Fitting a helical minibinder to a DUF4351 domain-containing protein

Let us begin with the surface the binder covers. It lies toward the amino-terminal end of our target, a DUF4351 domain-containing protein from Gammaproteobacteria, and it is mostly helical, with a mix of nonpolar and charged side chains.

Here is the target: MEASDNVFALVVMAQIRAKVTDDAETLKRWKFRLMRLMYERGYERALIVELFRLIDWMIRLPEELEAEFRRELYAYEEQYQMPYVTTVERAGIEKGKIVGMQQGEATILMMQLEEKFGSDSLAAHRERIVAADPEELLQWSKRILTAETPETVFH

And here is the starting minibinder, 69 residues in three helices: SSPEEERERRNELMRALAFIIADIIAEDATPEDRRELRALQREVRENPDSQEAMMRLVMAIGRIGARLQ

This is the structural model for those sequences.
Amino acid sequence: MEASDNVFALVVMAQIRAKVTDDAETLKRWKFRLMRLMYERGYERALIVELFRLIDWMIRLPEELEAEFRRELYAYEEQYQMPYVTTVERAGIEKGKIVGMQQGEATILMMQLEEKFGSDSLAAHRERIVAADPEELLQWSKRILTAETPETVFH
Amino acid sequence: SSPEEERERRNELMRALAFIIADIIAEDATPEDRRELRALQREVRENPDSQEAMMRLVMAIGRIGARLQ
Repeated sequence: MEASDNVFALVVMAQIRAKVTDDAETLKRWKFRLMRLMYERGYERALIVELFRLIDWMIRLPEELEAEFRRELYAYEEQYQMPYVTTVERAGIEKGKIVGMQQGEATILMMQLEEKFGSDSLAAHRERIVAADPEELLQWSKRILTAETPETVFH
Repeated sequence: SSPEEERERRNELMRALAFIIADIIAEDATPEDRRELRALQREVRENPDSQEAMMRLVMAIGRIGARLQ
């Protein structure tokens, strides 16, 4: 149910991207127009950052155009003294590395859990693994090597 | 944060994104299509918990966006 509502929003965005993607320069212009409108609508900083991440995930540009888009975006934010995305992006190189490491650890742990204790165990604990912080993931990853039951992994 | 709070944040994000996309499409749309988009945005704004209103807006974005090609 809830996934269907989110799927409709994503389908609309994908349809728009597909309709304008014959030309990568046109796609870059659409991406920038979406970003510009975020600021014009007056959303709070936290929401603008979330919108940027979603737009960035959905609208992928070739490497050269992505670099141009980033430069234009950062210049736009500095001109209007609203460095919301710029600040997160400059910090996000390190956070992106950290998030990628956490996703990899979570994926490996889920694979180990399913292999060692079966699919029902994975289903029972999947959500907590996906939501876990780095310290929890590390701790559980150590425990699963010697655990005899799934419950002893997640103390 | 609770599952309900996370759901509400997600819904807020989806509404904001739909409004931004509707605005960019409306800039290039015919006057008739623009009026439709604005009416649907108003309906969602006035009924932020209505899934039906959100669905109508999303579907109109898709139809009108397709015509702009």

Every structure and outcome you will see is computed, and none is confirmed by experiment. Each variant is built on the current lead, the best design so far, and compared with it. We begin with the starting design, for which the prediction finds no dependable placement on the target.

Our first variant is I25L, in binder helix 1; predicted binding is essentially preserved. Leucine is an isomer of isoleucine and just as nonpolar. The placement is uncertain with either, and we keep the starting design.

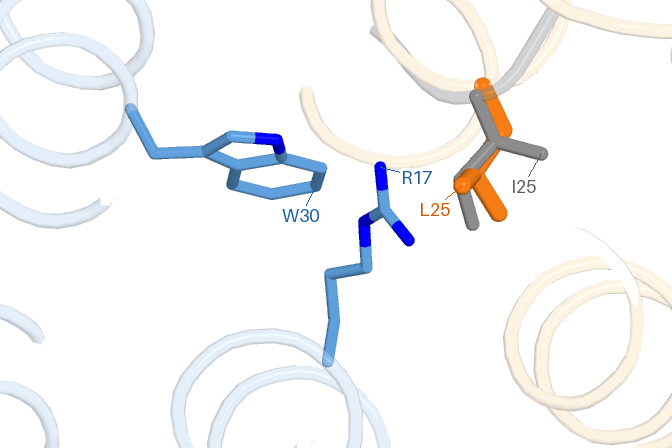
I25L near target R17 and W30, with the old binder overlaid on the new pose, the old side chain gray, the new one orange and target residues blue. Dashes in these pictures mark polar contacts in a single prediction; the text follows the consensus of the predictions, so the two can differ.

In terms of predicted binding, I21R, also in helix 1, is a step backward. A nonpolar side chain becomes long and charged. That could spoil packing, but we have no reliable contacts to check.

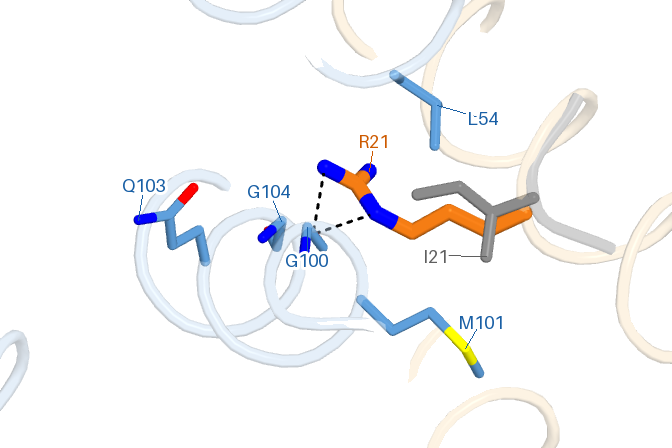
I21R near target L54, M101 and Q103, with the old binder overlaid on the new pose.

On the matter of L17R, one helical turn earlier, modelled binding suffers. Arginine is costly to bury, which may be the trouble, though neither design settles into a trustworthy pose.

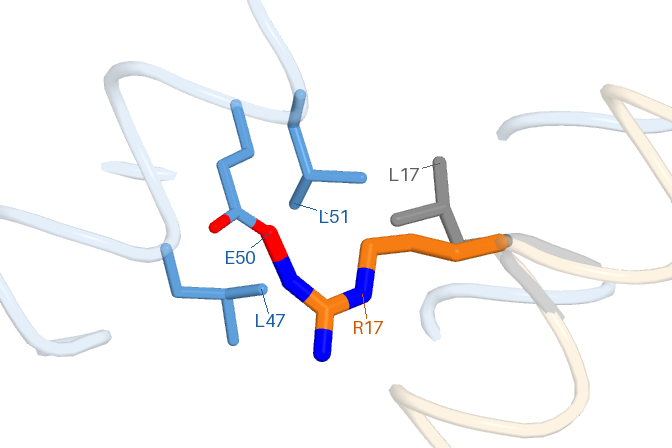
L17R near target L47, E50 and L51, with the old binder overlaid on the new pose.

Next we evaluate R10M with E27R, a helix 1 pair that hurts predicted binding. One substitution removes a positive charge and the other reverses a negative one. We cannot separate their effects, and the docking stays uncertain.

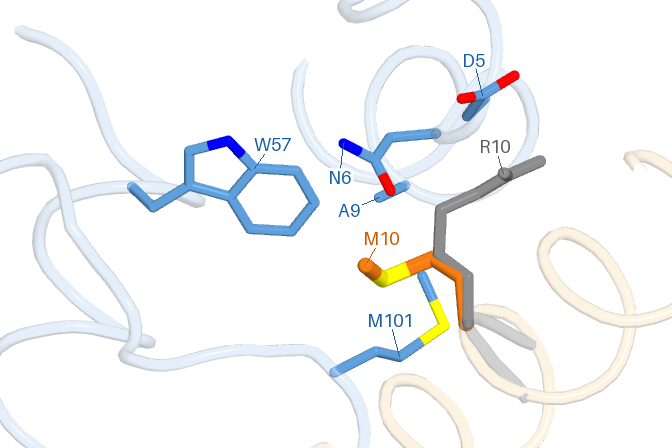
R10M near target D5, N6 and A9, with the old binder overlaid on the new pose.

Take Q69M, at the binder's tail; computed binding holds about level. Trading an amide for a nonpolar chain brings no dependable pose, so the current lead stands.

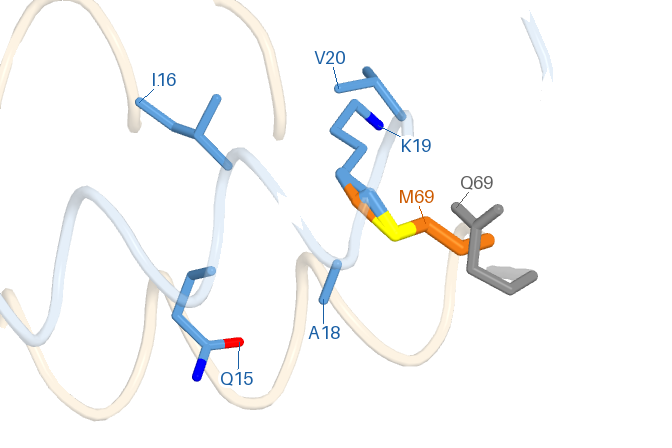
Q69M beside target Q15, A18 and K19.

As far as predicted binding goes, E27S in helix 1 is a loss. Both variants that remove this glutamate fare worse, hinting that its charge is useful, although no firm contacts yet support that.

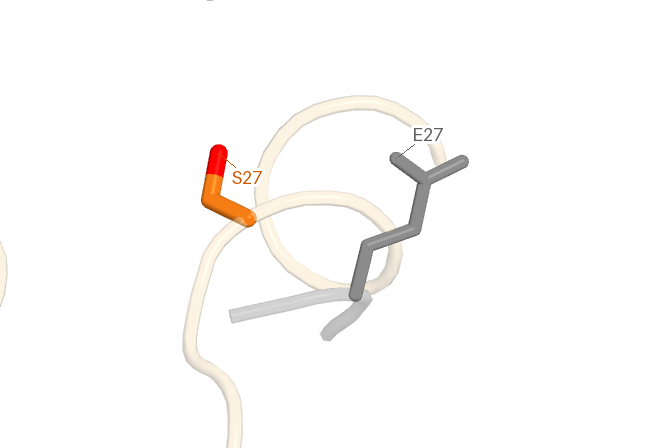
E27S, with the old binder overlaid on the new pose and no target residue near enough to draw.

With D28K, next door, modelled binding suffers. Here an acid becomes a base. Repulsion is conceivable, but the pose is too uncertain to identify a partner.

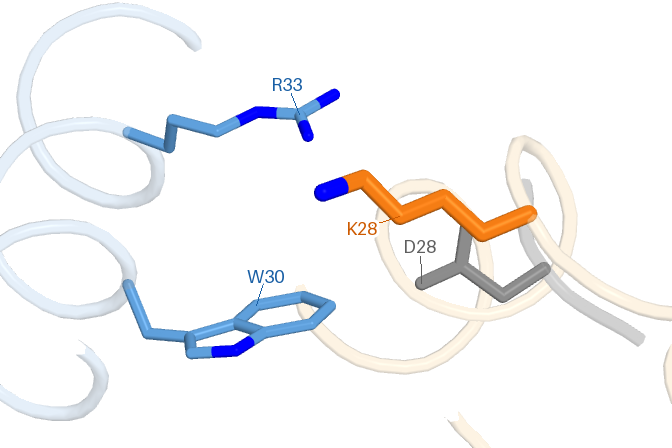
D28K beside target W30 and R33.

We now test L13Y in helix 1 with Q51N in helix 3, and the pair weakens predicted binding. One side chain grows and the other shortens. With no reliable placement, neither can be singled out.

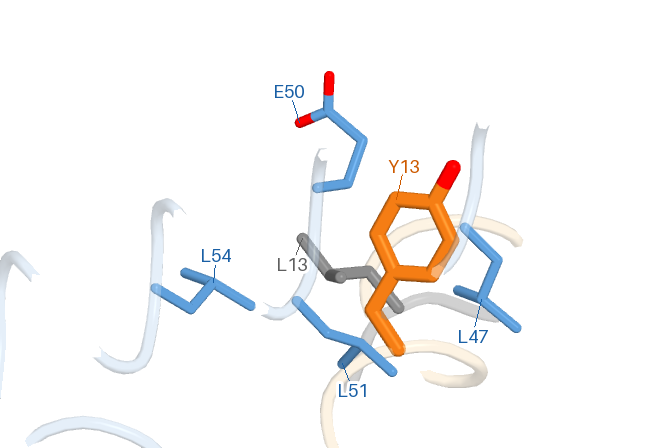
L13Y beside target L47, E50, L51 and L54.

Consider G62I, in helix 3; computed binding is about unchanged. Adding a branched side chain where there was none leaves the docking unresolved.

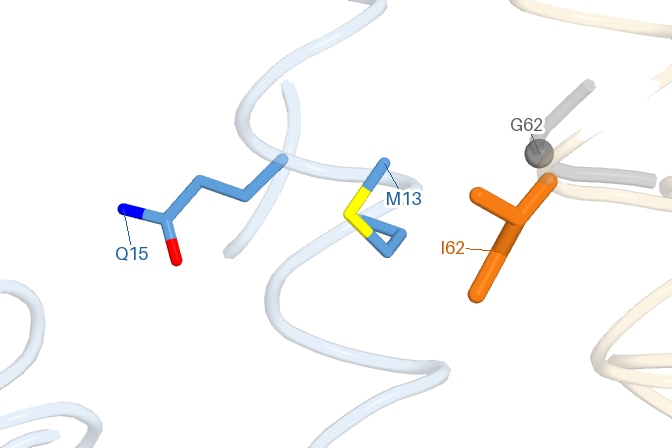
G62I beside target M13 and Q15.

For predicted binding, M55L in the same helix is neither a gain nor a loss. This conservative nonpolar exchange yields no trustworthy pose, and the starting design remains the current lead.

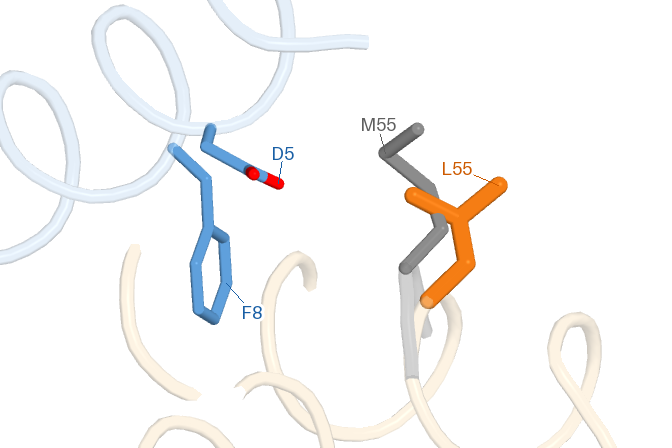
M55L beside target D5 and F8.

Turning to R45E, in helix 2, modelled binding improves. We now have a pose we can read, in which binder E45 just grazes target R41. So light a contact explains little alone, but replacing a positive charge with a negative one near that arginine plausibly eases repulsion. We carry R45E forward.

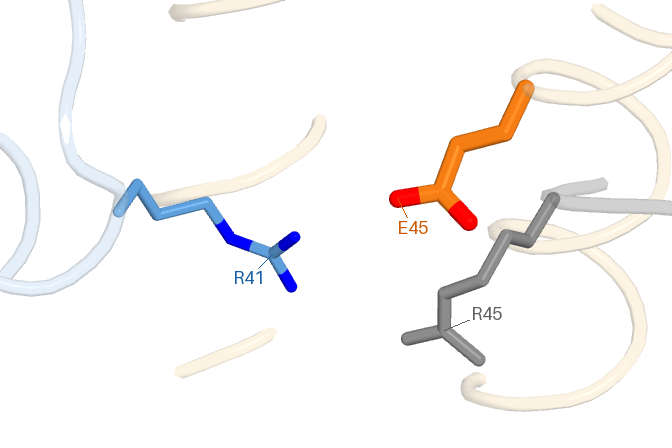
R45E beside target R41.

We evaluate F19K with D23Q, both in helix 1, and together they hurt predicted binding. In the current lead, binder F19 rests against target R41, while binder D23 forms a salt bridge with that arginine and packs against target L37. The variant has no dependable pose. Removing the ring and the acid while adding a positive charge probably makes R41 a poor neighbor, though we cannot divide the blame.

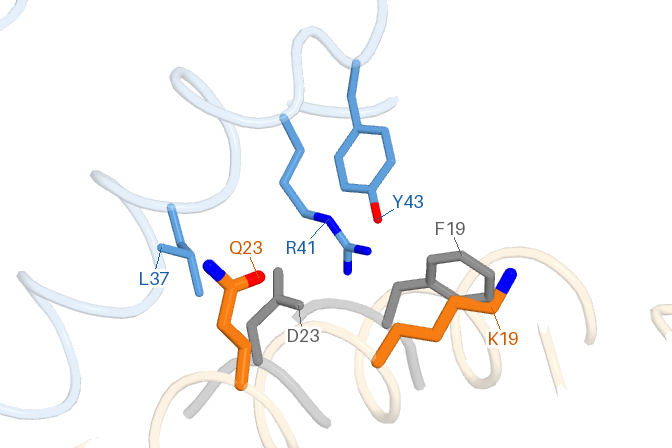
F19K and D23Q beside target L37, R41 and Y43.

Now F19Y in helix 1 with M55Y in helix 3; computed binding is diminished. Binder Y19 still lies against target R41, but Y55 finds no consistent partner where methionine brushed target N6. The binder shifts, its R9 pairing with target E50 and its R38 leaving the like-charged target R41. Meanwhile binder M54 and I61 lose their packing on target N6 and M13. That lost packing may outweigh the better charge pattern, but neither tyrosine is tested alone.

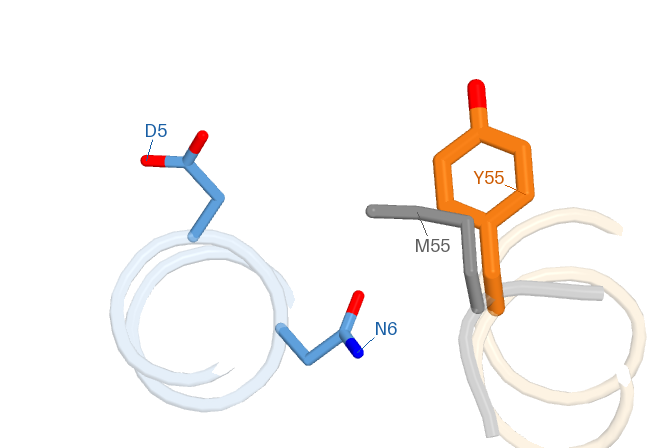
M55Y beside target D5 and N6.

In terms of predicted binding, Q51E with M54F, both in helix 3, is an improvement. Binder Q51 only skimmed target E2, A3 and N6. The glutamate packs against target M1 and hydrogen-bonds to its backbone, despite the like charge of target E2 nearby. Binder F54 keeps the methionine's contact with target N6 and adds M1.

Elsewhere, binder D28 gains a salt bridge to target R33, while binder M14 and I20 lose contact with target L10 and L34. A firmer hold on the target's amino terminus may explain the gain. The credit belongs to the pair, and both join the current lead.

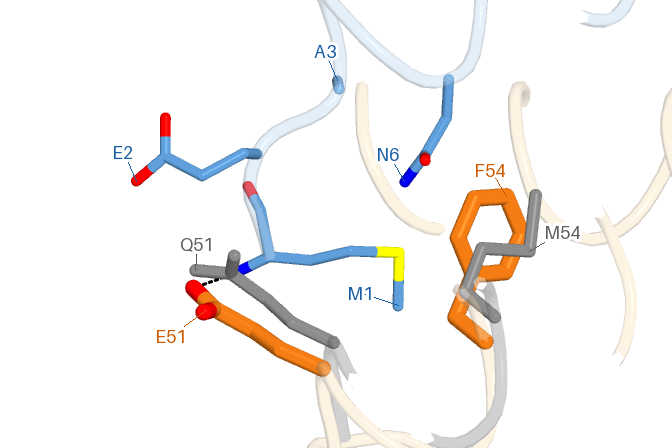
Q51E and M54F beside target M1, E2, A3 and N6.

As for L13Y, this time alone, modelled binding suffers badly. Binder L13 fits against target L47, E50 and L51, and with tyrosine the reliable pose disappears. The larger ring and its hydroxyl probably do not fit this mostly nonpolar patch, which is consistent with the earlier L13Y pair.

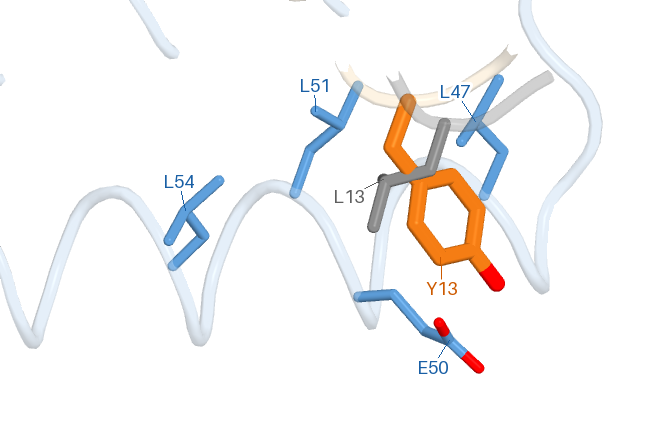
L13Y beside target L47, E50, L51 and L54.

We next assess I21V in helix 1 with V58I in helix 3, which together hurt predicted binding. Binder I21 packed against target L10, whereas the shorter valine only grazes target L34. Binder I58 reaches target F8 and V11 where valine had no consistent contact, and binder I20 regains target L34. Added contacts thus need not mean a better design. Shortening position 21 may be the cost, but the pair cannot tell us.

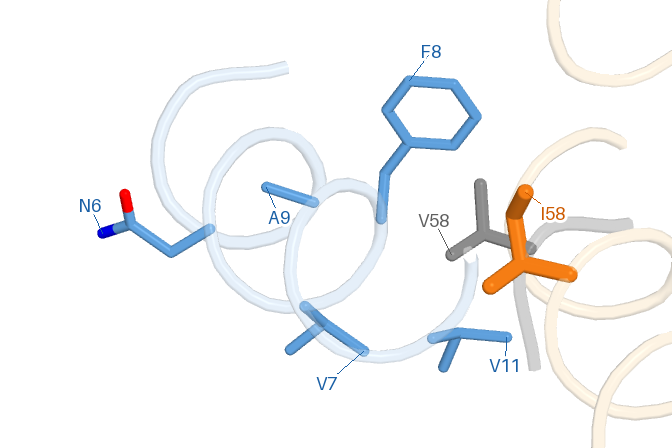
V58I beside target V7, F8 and V11.

Here is A18V, in helix 1; computed binding is sharply diminished. The binder's alanine sits against target L10, while valine loses that contact and merely brushes target V12. Two extra methyl groups may be too much where the helix approaches the target closely, and valine is also a poorer helix former.

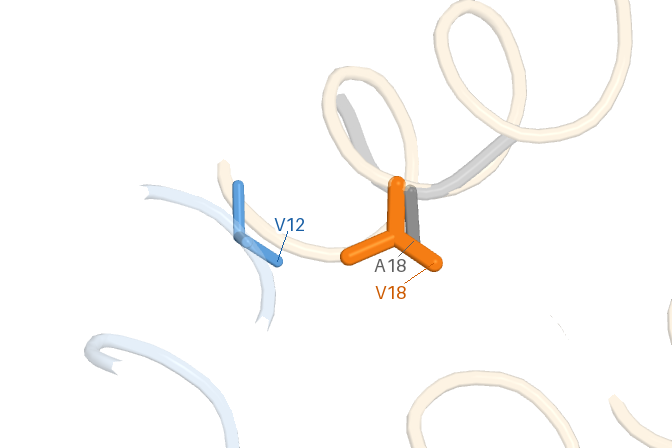
A18V near target V12, with the old binder overlaid on the new pose.

For predicted binding, E12R in helix 1 is a step forward. The binder's glutamate packed against target L47, and arginine hardly touches it. Farther off, binder I61 and Q69 gain packing on target V11 and A18, while binder L17 loses target L51. The local contact does not explain the gain, which may come from a resettling of the binder. We keep E12R.

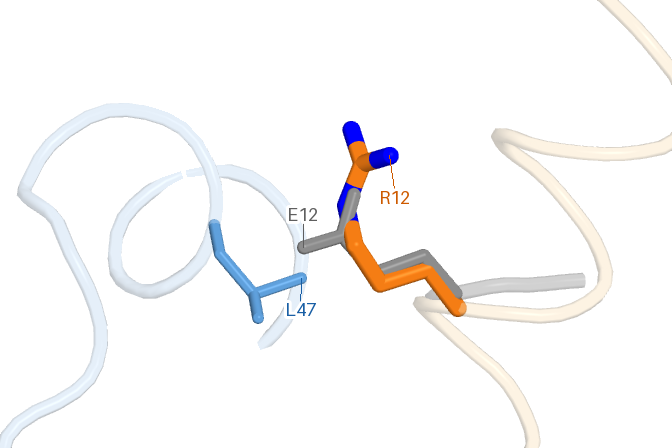
E12R beside target L47.

On the matter of I24S, also in helix 1, modelled binding improves. The binder's isoleucine packed against target W30, R33, L34 and L37. Serine instead hydrogen-bonds to W30, and its backbone hydrogen-bonds to R33. Binder I21 gains target F8 while losing L34, and binder A16 loses target L47. A small polar residue may let the helix seat better here, even at the price of nonpolar contact. I24S is kept.

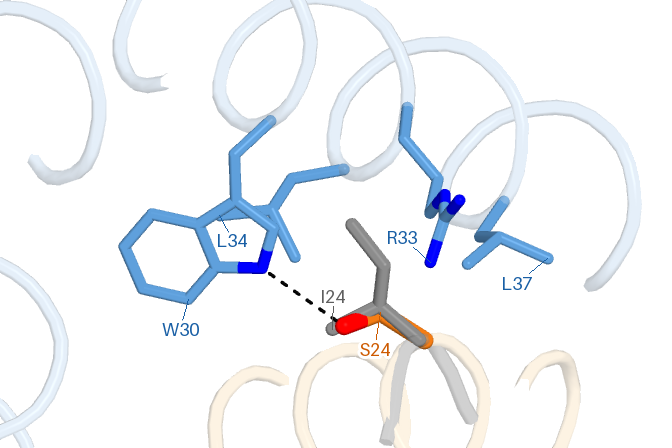
I24S beside target W30, R33, L34 and L37.

That gives us the best design overall, carrying E12R, I24S, R45E, Q51E and M54F. Its predicted binding is far better than that of the start, and its interface is modelled with confidence.

Its sequence is: SSPEEERERRNRLMRALAFIIADSIAEDATPEDRRELRALQREVEENPDSEEAFMRLVMAIGRIGARLQ

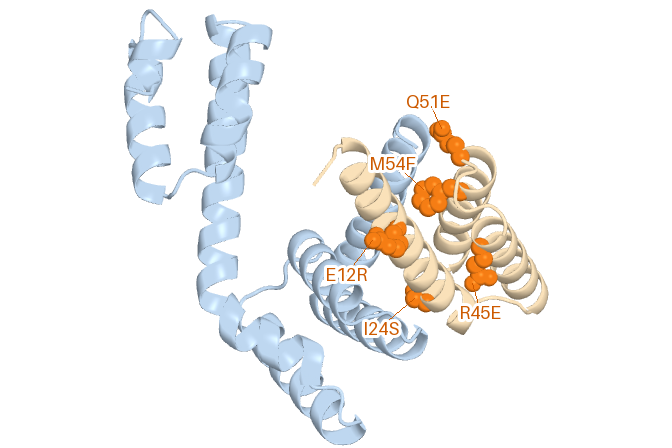
The final complex, with the target pale blue, the binder pale orange and side chains that differ from the start shown as orange spheres.

So what does this target want? The predictions favor a nonpolar center, supplied largely by binder helix 1. In the final model, binder L13 and L17 cover target L51 and L54, with L17 also reaching I55 and M58, and binder I20 meets target L34, M38 and Y43. Target F8 is surrounded by binder M14, L17, A18, I21, F54 and V58. The variants argue for leucine at binder position 13, a small residue at 18, and nonpolar side chains at 17 and 21.

Along the target's arginines, the predictions favor acids. Binder D23 and E45 pair with target R41, against which binder F19 also packs. Binder E27 pairs with target R33 and R36, and binder D28 with R33. Nearby, at binder position 24, a small hydrogen-bonding residue is preferred to isoleucine. At the target's amino terminus, binder E51 and F54 are favored as a pair, while binder R10 forms a salt bridge with target D5. Arginine is preferred to glutamate at binder position 12, for reasons that remain unclear.

Finally, the predictions advise against extra bulk at binder positions 13 and 18, arginine in the nonpolar center, and removing or reversing the acids that face the target's arginines.